# Nanobody variants against a DUF4242 domain-containing protein

The target is a DUF4242 domain-containing protein from Mycobacteriaceae.

Target sequence: MAETGAEPTCYLAEWYLPELTEDSVDDLVARLDAAAAVVTDEGTPIRLLVTLSVPTDEVLYGVFNANSRDVVSRTCLAAGAPHQRLSDEIGTRIRLTHP

Starting nanobody, numbered sequentially along the chain: QVQLQESGGGLVQPGSSLRLSCAASGFPFDDYNMHWVRQAPGKGPEWVSIIYSIFGLTNYATSVKGRFSISRDNPSKTLYLQMNSLRPEDSAVYYCARGRSPRSITAGGRGRIAYRGQGTQVTVSS

Predicted complex (target, then binder):
């Protein structure tokens, strides 16, 4: 569950990537990071916080911290990655473990 | 420029322990999954363990599970491998390695390795 107040707003993006390879996933993640950096440098904060690749389902998930759904969608489009479902304003909970 | 420097290897008797270290520089260490890989003479590389950049998650090859423990210290940019109950079959050059993509998790796998250090020799012999 997300914390209240000034807590970051998070969005869950999904990409369905048929016949993906580790190289193509790594390239897509790099493009998403680069696009997020460009949008942020233009004055609209957005960060890609984590990606989860699920090869058996041929899907990539990405969690973004951003001010709005539109910022996330614009960033994904700029990365050449419009293949997504976007879940609005998700809550995140991180369980810390000691390795 | 990515740099990985392993140390802590040596010659030890079966049943002994060793702690390997890997000093990392030239990249944002906190963001990357880190691995240990080993290679015995005349054999191909064998993946040993991963510690993820996120959530403190770890995983191990079945041959070392329960005996080896991977850890990281992000402030000092150092990766560790604690090796207990060492066996002759653990003899190998051990390499520290960095994952390809930052802040990434691969379900059912461990992701791609992009960089590897020079290695440190571990020899377990009577």
């Amino acid at each position: 569950m997300a914390e209240t107040g000034a807590e970051p707003t998070c969005y869950l993006a999904e990409w369905y990537l048929p016949e993906l390879t580790e190289d193509s996933v790594d390239d897509l993640v790099a493009r998403l990071d680069a696009a997020a950096a460009v949008v942020t440098d233009e004055g609209t904060p957005i960060r890609l916080l984590v990606t989860l690749s699920v090869p058996t389902d041929e899907v990539l998930y990405g969690v973004f911290n951003a001010n709005s759904r539109d910022v996330v969608s614009r960033t994904c489009l700029a990365a050449g990655a419009p293949h997504q479902r976007l879940s609005d304003e998700i809550g995140t909970r991180i369980r810390l473990t000691h390795p | 420029q990515v740099q990985l420097q392993e140390s802590g290897g040596g010659l030890v008797q079966p049943g002994s322990s060793l702690r390997l270290s890997c000093a990392a520089s030239g990249f944002p260490f906190d963001d990357y999954n880190m691995h240990w890989v080993r290679q015995a003479p005349g054999k191909g590389p064998e993946w040993v363990s991963i510690i993820y950049s996120i959530f403190g998650l770890t995983n191990y090859a079945t041959s070392v599970k329960g005996r080896f423990s991977i850890s990281r210290d992000n402030p000092s940019k150092t990766l560790y491998l604690q090796m207990n109950s060492l066996r002759p079959e653990d003899s190998a050059v051990y390499y520290c390695a960095r994952g390809r993509s930052p802040r990434s998790i691969t379900a059912g796998g461990r992701g791609r390795i992009a960089y590897r250090g020079q290695g440190t020799q571990v020899t377990v012999s009577s």

All structures and binding effects described here are computed, and however plausible, none has been measured.

## CDR2 and CDR3 around the target strand

The first variant combines the nanobody mutations I54D and R103Y. In CDR2, I54 rests against target V50. In CDR3, R103 forms a salt bridge with target D33, hydrogen-bonds to the L48 backbone, lies against L49 and pairs its own backbone with that of T51. Together the mutations are predicted to weaken binding. No reliable bound structure emerges, and either a charge beside V50 or the loss of the arginine could be responsible.

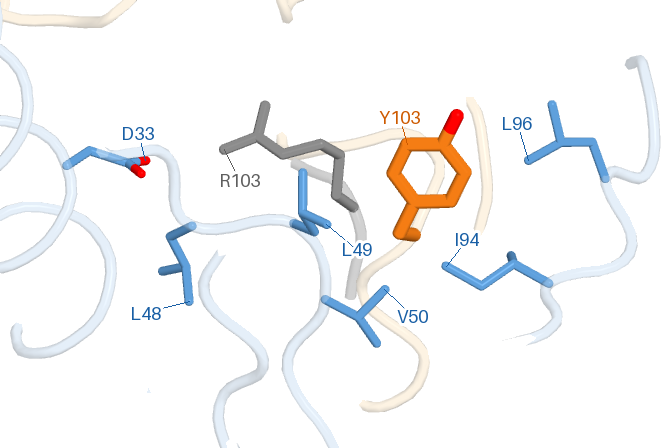
R103Y near target D33, L48, L49 and V50, with the old side chain in gray, the new one in orange and target residues in blue. These views use one predicted model apiece and draw its polar contacts as dashes; a bond that most other predictions lack is treated as absent in the text.

The next variant pairs R103Y with G111K, replacing both the arginine that bridges to target D33 and a CDR3 glycine that grazes target E22. Predicted binding is weaker than for the starting design. The new contacts are uncertain. The mutation shared with the previous variant casts suspicion on R103Y, although neither variant isolates it.

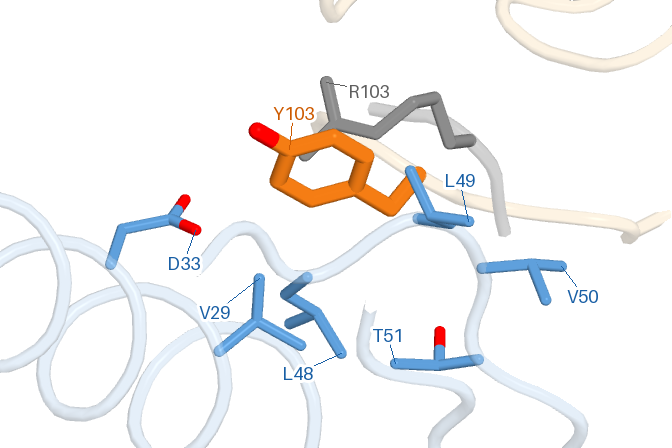
R103Y among target V29, D33 and L48 to T51.

On its own, I54F puts an aromatic ring in place of the isoleucine that meets target V50. This mutation is predicted to weaken binding. The complex cannot be modelled with confidence, but because both residues are hydrophobic, size or shape is a likelier cause than polarity.

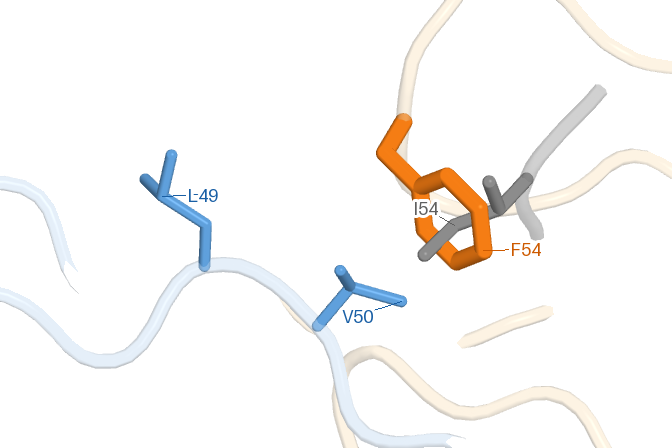
I54F beside target L49 and V50.

S101K replaces a CDR3 serine that hydrogen-bonds to D26 on a target helix. The lysine is expected to weaken binding, so the starting sequence remains the working design. Its placement is unresolved. A positive charge might seem suited to an aspartate, but the long side chain may not fit where the short hydroxyl does.

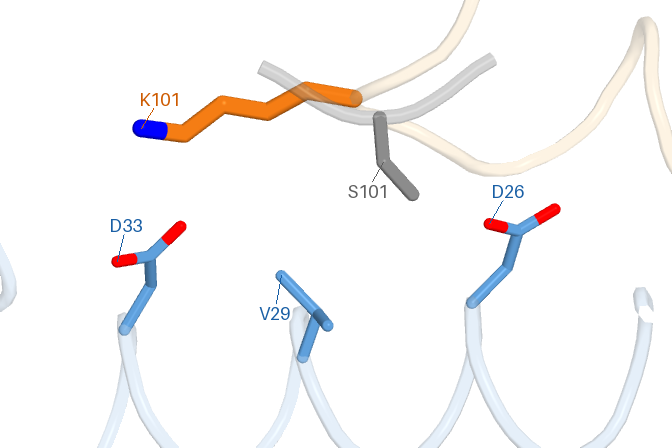
S101K overlaid on the earlier design's pose, with target D26, V29 and D33.

I54V shortens the side chain against target V50 by one carbon. The change is predicted to strengthen binding, and this variant becomes the working design. V54 only skims target L49 and V50, while nanobody R100 gains a salt bridge with target D27. Taken with I54F, this suggests that a compact side chain here lets the loops settle more favorably.

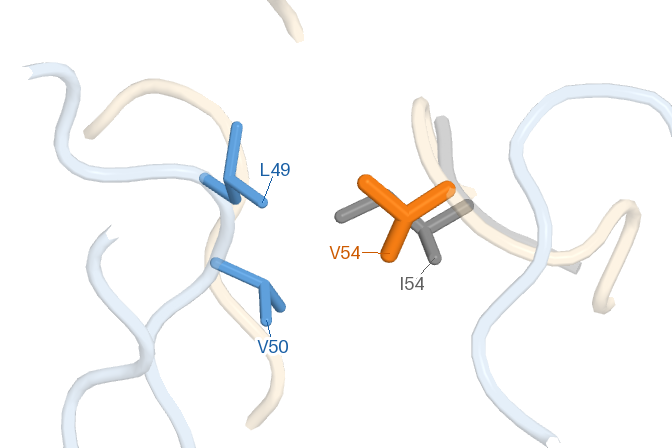
I54V beside target L49 and V50.

## CDR3 between the target helix and strand

With V54 in place, S101L and I105G are introduced together. S101 hydrogen-bonds to target D26, while I105 lies against target L52 and makes backbone hydrogen bonds with T51 and S53, like a neighboring strand in a sheet. The pair is predicted to weaken binding greatly. No dependable pose results. Leucine cannot replace the serine's hydrogen bond, and glycine removes a hydrophobic side chain while loosening the backbone, so either could contribute.

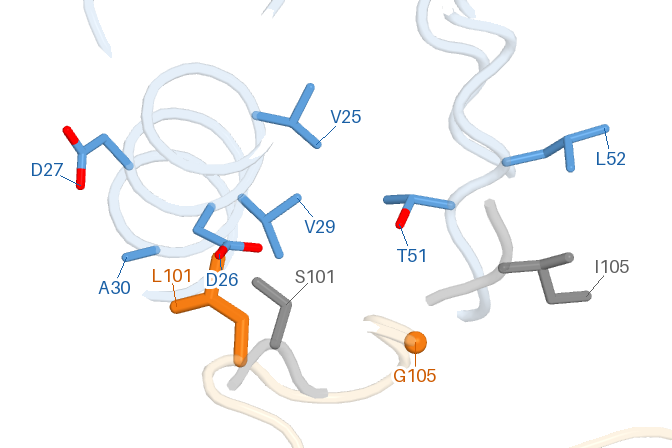
I105G and S101L overlaid on the earlier design's pose, near target D26, V29, T51 and L52.

R103L changes only the arginine that links target D33 to the strand at L48, L49 and T51. A large weakening of binding is predicted. Although the resulting contacts are unknown, a leucine side chain can supply neither a salt bridge nor a hydrogen bond, which suggests that hydrophobic contact alone is insufficient here.

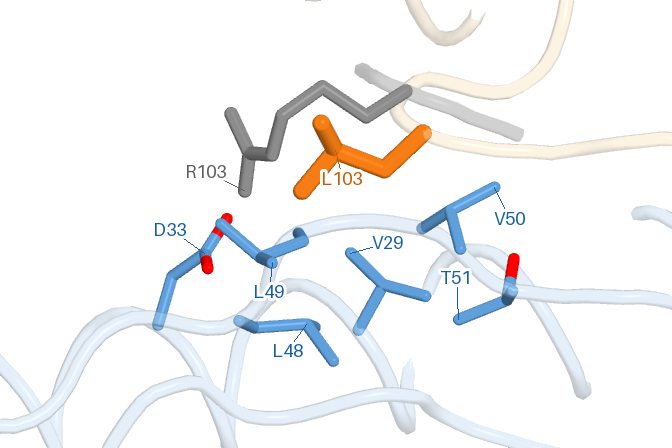
R103L with target V29, D33 and L48 to T51.

P102R replaces the adjacent proline, which makes only light contact with target V29 and D33. Modelled binding weakens sharply, and the nanobody has no well-defined position on the target. Arginine could in principle pair with D33, but its bulk or the loss of proline's backbone restraint may outweigh that attraction.

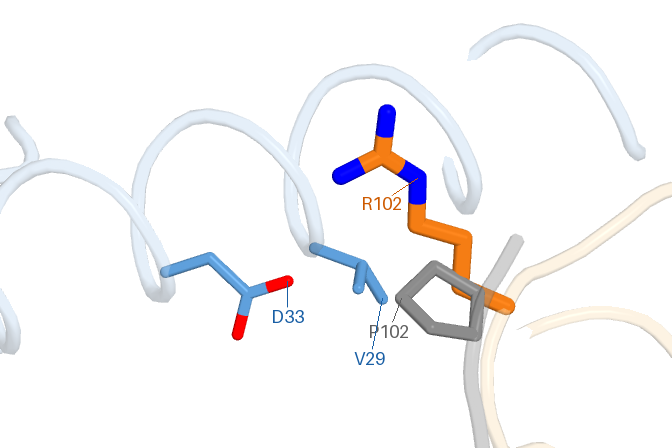
P102R next to target V29 and D33.

Farther along CDR3, R112Y removes an arginine that forms a salt bridge with target D23 and meets E22 through both packing and a backbone hydrogen bond. The mutation is predicted to weaken binding substantially. The tyrosine's contacts cannot be assigned, but a rigid, uncharged ring may be a poor match for this acidic stretch of helix.

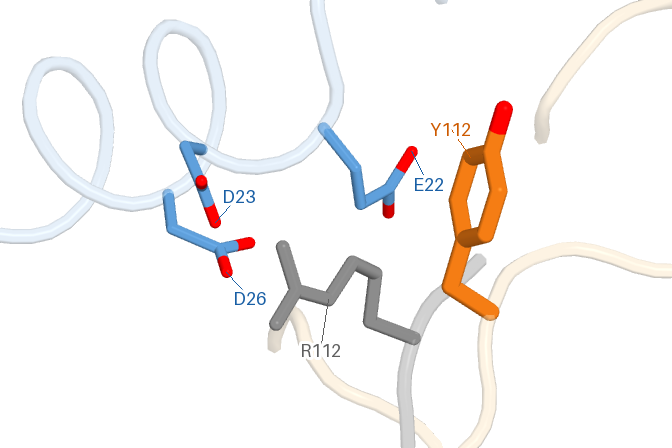
R112Y by target E22, D23 and D26.

R103K keeps the positive charge at the position that engages target D33 and the L48 backbone. It is predicted to weaken binding severely, and yields no trustworthy model of the complex. Charge alone therefore seems inadequate. Arginine's reach and its flat guanidinium group, which donates hydrogen bonds in several directions, probably explain why lysine, leucine and the tyrosine-containing variants all fall short.

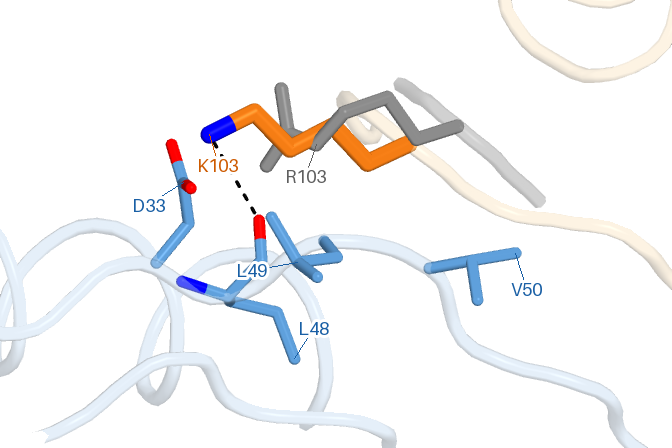
R103K near target D33, L48, L49 and V50.

P102N puts a small polar residue in place of the proline that brushes target V29 and D33. Binding is expected to weaken greatly, and the working design still carries only I54V. The bound arrangement is uncertain. Since residues as different as asparagine and arginine both fare poorly, proline's likely role is to hold the loop in shape.

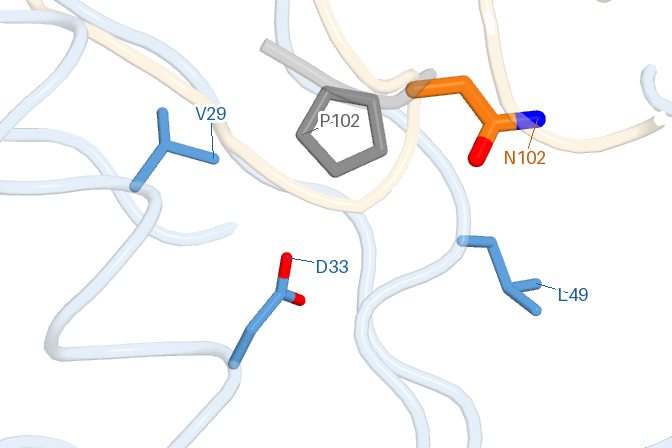
P102N overlaid on the earlier design's pose, with target V29, D33 and L49.

## The hydrophobic patch and the acidic helix face

In CDR2, F55M replaces a phenylalanine that sits against target V50 and I94 in the working design. The prediction is weaker binding. Methionine cannot be placed reliably, but its flexible chain may cover this hydrophobic patch less well than a flat ring.

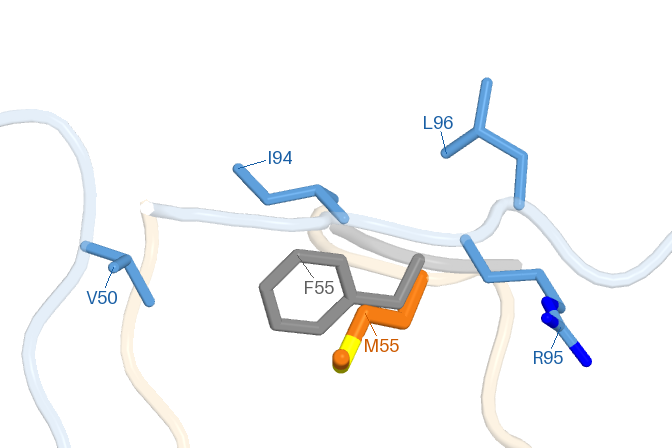
F55M with target V50, I94, R95 and L96.

R100A truncates a CDR3 arginine that forms salt bridges with target D23, D26 and D27 and also lies against D26. The mutation is predicted to strengthen binding and joins I54V in the working design. A100 keeps only a faint contact with D26. Meanwhile, nanobody R112 gains a salt bridge with D26 and loses its backbone hydrogen bond to E22. The contacts alone do not explain the gain. Possibly the arginines compete for the same acidic surface, where exposed salt bridges may be worth little.

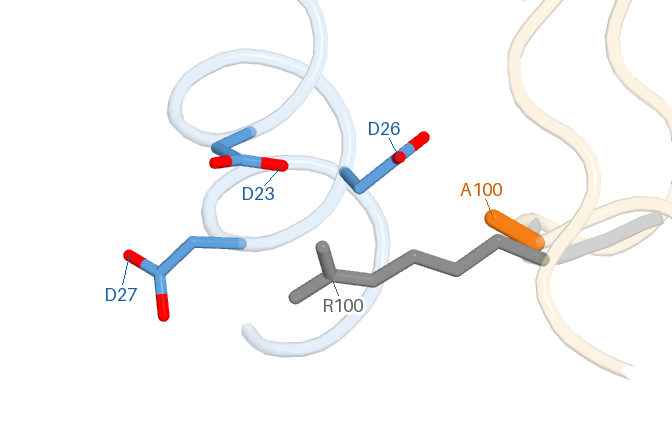
R100A facing target D23, D26 and D27.

The following variant combines F55Y and L57Y in CDR2. F55 contacts target V50 and I94, whereas L57 has no consistent partner on the target. These mutations are predicted to weaken binding markedly and are not kept. With no clear pose, the cause remains open: a hydroxyl at position 55 may be unwelcome on the hydrophobic patch, or the ring at 57 may disturb the loop.

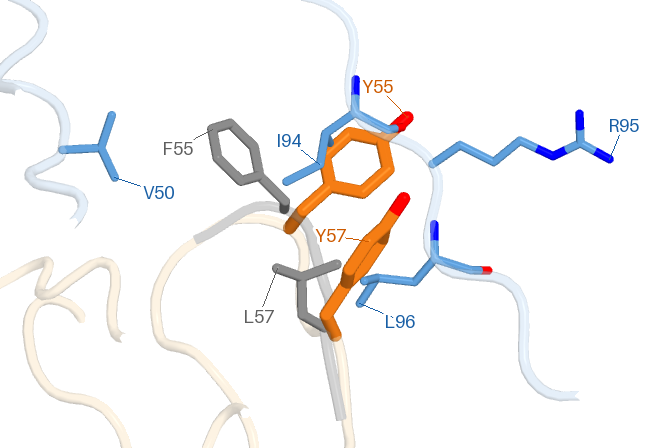
F55Y and L57Y overlaid on the earlier design's pose, with target V50, I94, R95 and L96.

## CDR3 around target T51 and E22

S104L and R112N are made together. S104 hydrogen-bonds to target T51, while R112 rests against target E22 and forms salt bridges with D23 and D26. The combination is predicted to strengthen binding greatly, and both mutations enter the working design. L104 nestles against V25 on the target helix and T51 on the strand. N112 retains the E22 contact and hydrogen-bonds to D23 and D26. Leucine plausibly buries nonpolar surface between helix and strand, while the compact asparagine may satisfy the aspartates in a way that tyrosine cannot. Their separate contributions are unknown.

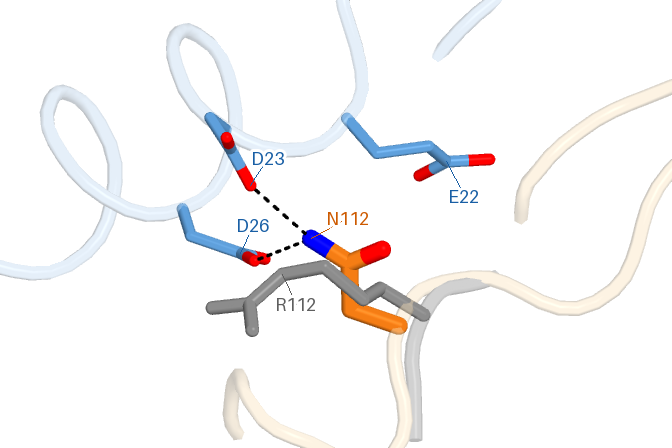
R112N by target E22, D23 and D26.

L104N and G111L then replace the leucine against target V25 and T51 and the glycine at the edge of target E22. Predicted binding is far weaker, so the working design stands. N104 hydrogen-bonds to target T51 and S53 but gives up the V25 contact. L111 still only grazes E22, and nanobody N112 loses its hydrogen bond to D23. The result is consistent with a preference for hydrophobic packing at 104, although replacing the flexible glycine may also strain the loop.

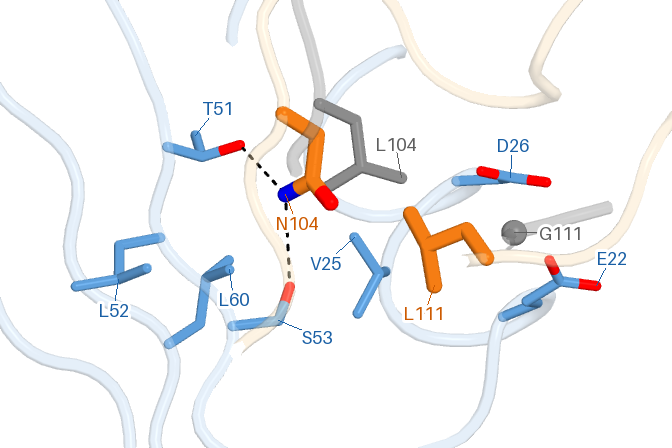
L104N and G111L with target E22, V25, D26, T51 and S53.

## The complete interface

The best design carries I54V, R100A, S104L and R112N. It is predicted to bind far more strongly than the starting nanobody, and its interface is modelled with confidence.

Final sequence: QVQLQESGGGLVQPGSSLRLSCAASGFPFDDYNMHWVRQAPGKGPEWVSIIYSVFGLTNYATSVKGRFSISRDNPSKTLYLQMNSLRPEDSAVYYCARGASPRLITAGGRGNIAYRGQGTQVTVSS

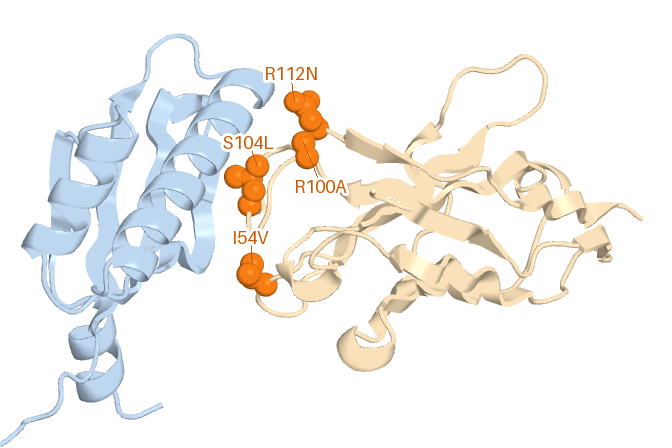
The whole final complex, with the target in pale blue, the nanobody in pale orange and the side chains that differ from the start as orange spheres.

The predictions favor a CDR3 that runs along the target strand, with the backbones of nanobody R103, I105 and A107 hydrogen-bonding to those of target T51 and S53. Position 103 calls for arginine, which reaches both target D33 and the L48 backbone. Before it, the favored residues are a small hydrogen-bonding serine at 101, facing target D26, and proline at 102, against V29. After it comes a largely hydrophobic run: L104 meets target V25 and T51, I105 meets V50 and L52, T106 meets P55 and A107 meets V54. The evidence for L104 and I105 comes from paired mutations, and positions 106 and 107 are untested.

At the acidic end of the target helix, the predictions favor fit over added positive charge, with a small alanine at nanobody position 100 and, alongside L104, a hydrogen-bonding asparagine at 112. In CDR2 they favor a compact valine at 54 and phenylalanine at 55 against target V50. They argue against replacing R103, even with lysine, against replacing P102, and against a long side chain at 101 or an aromatic ring at 54 or 112. Less directly, they also caution against glycine at 105, a polar residue at 104 and a large residue in place of G111.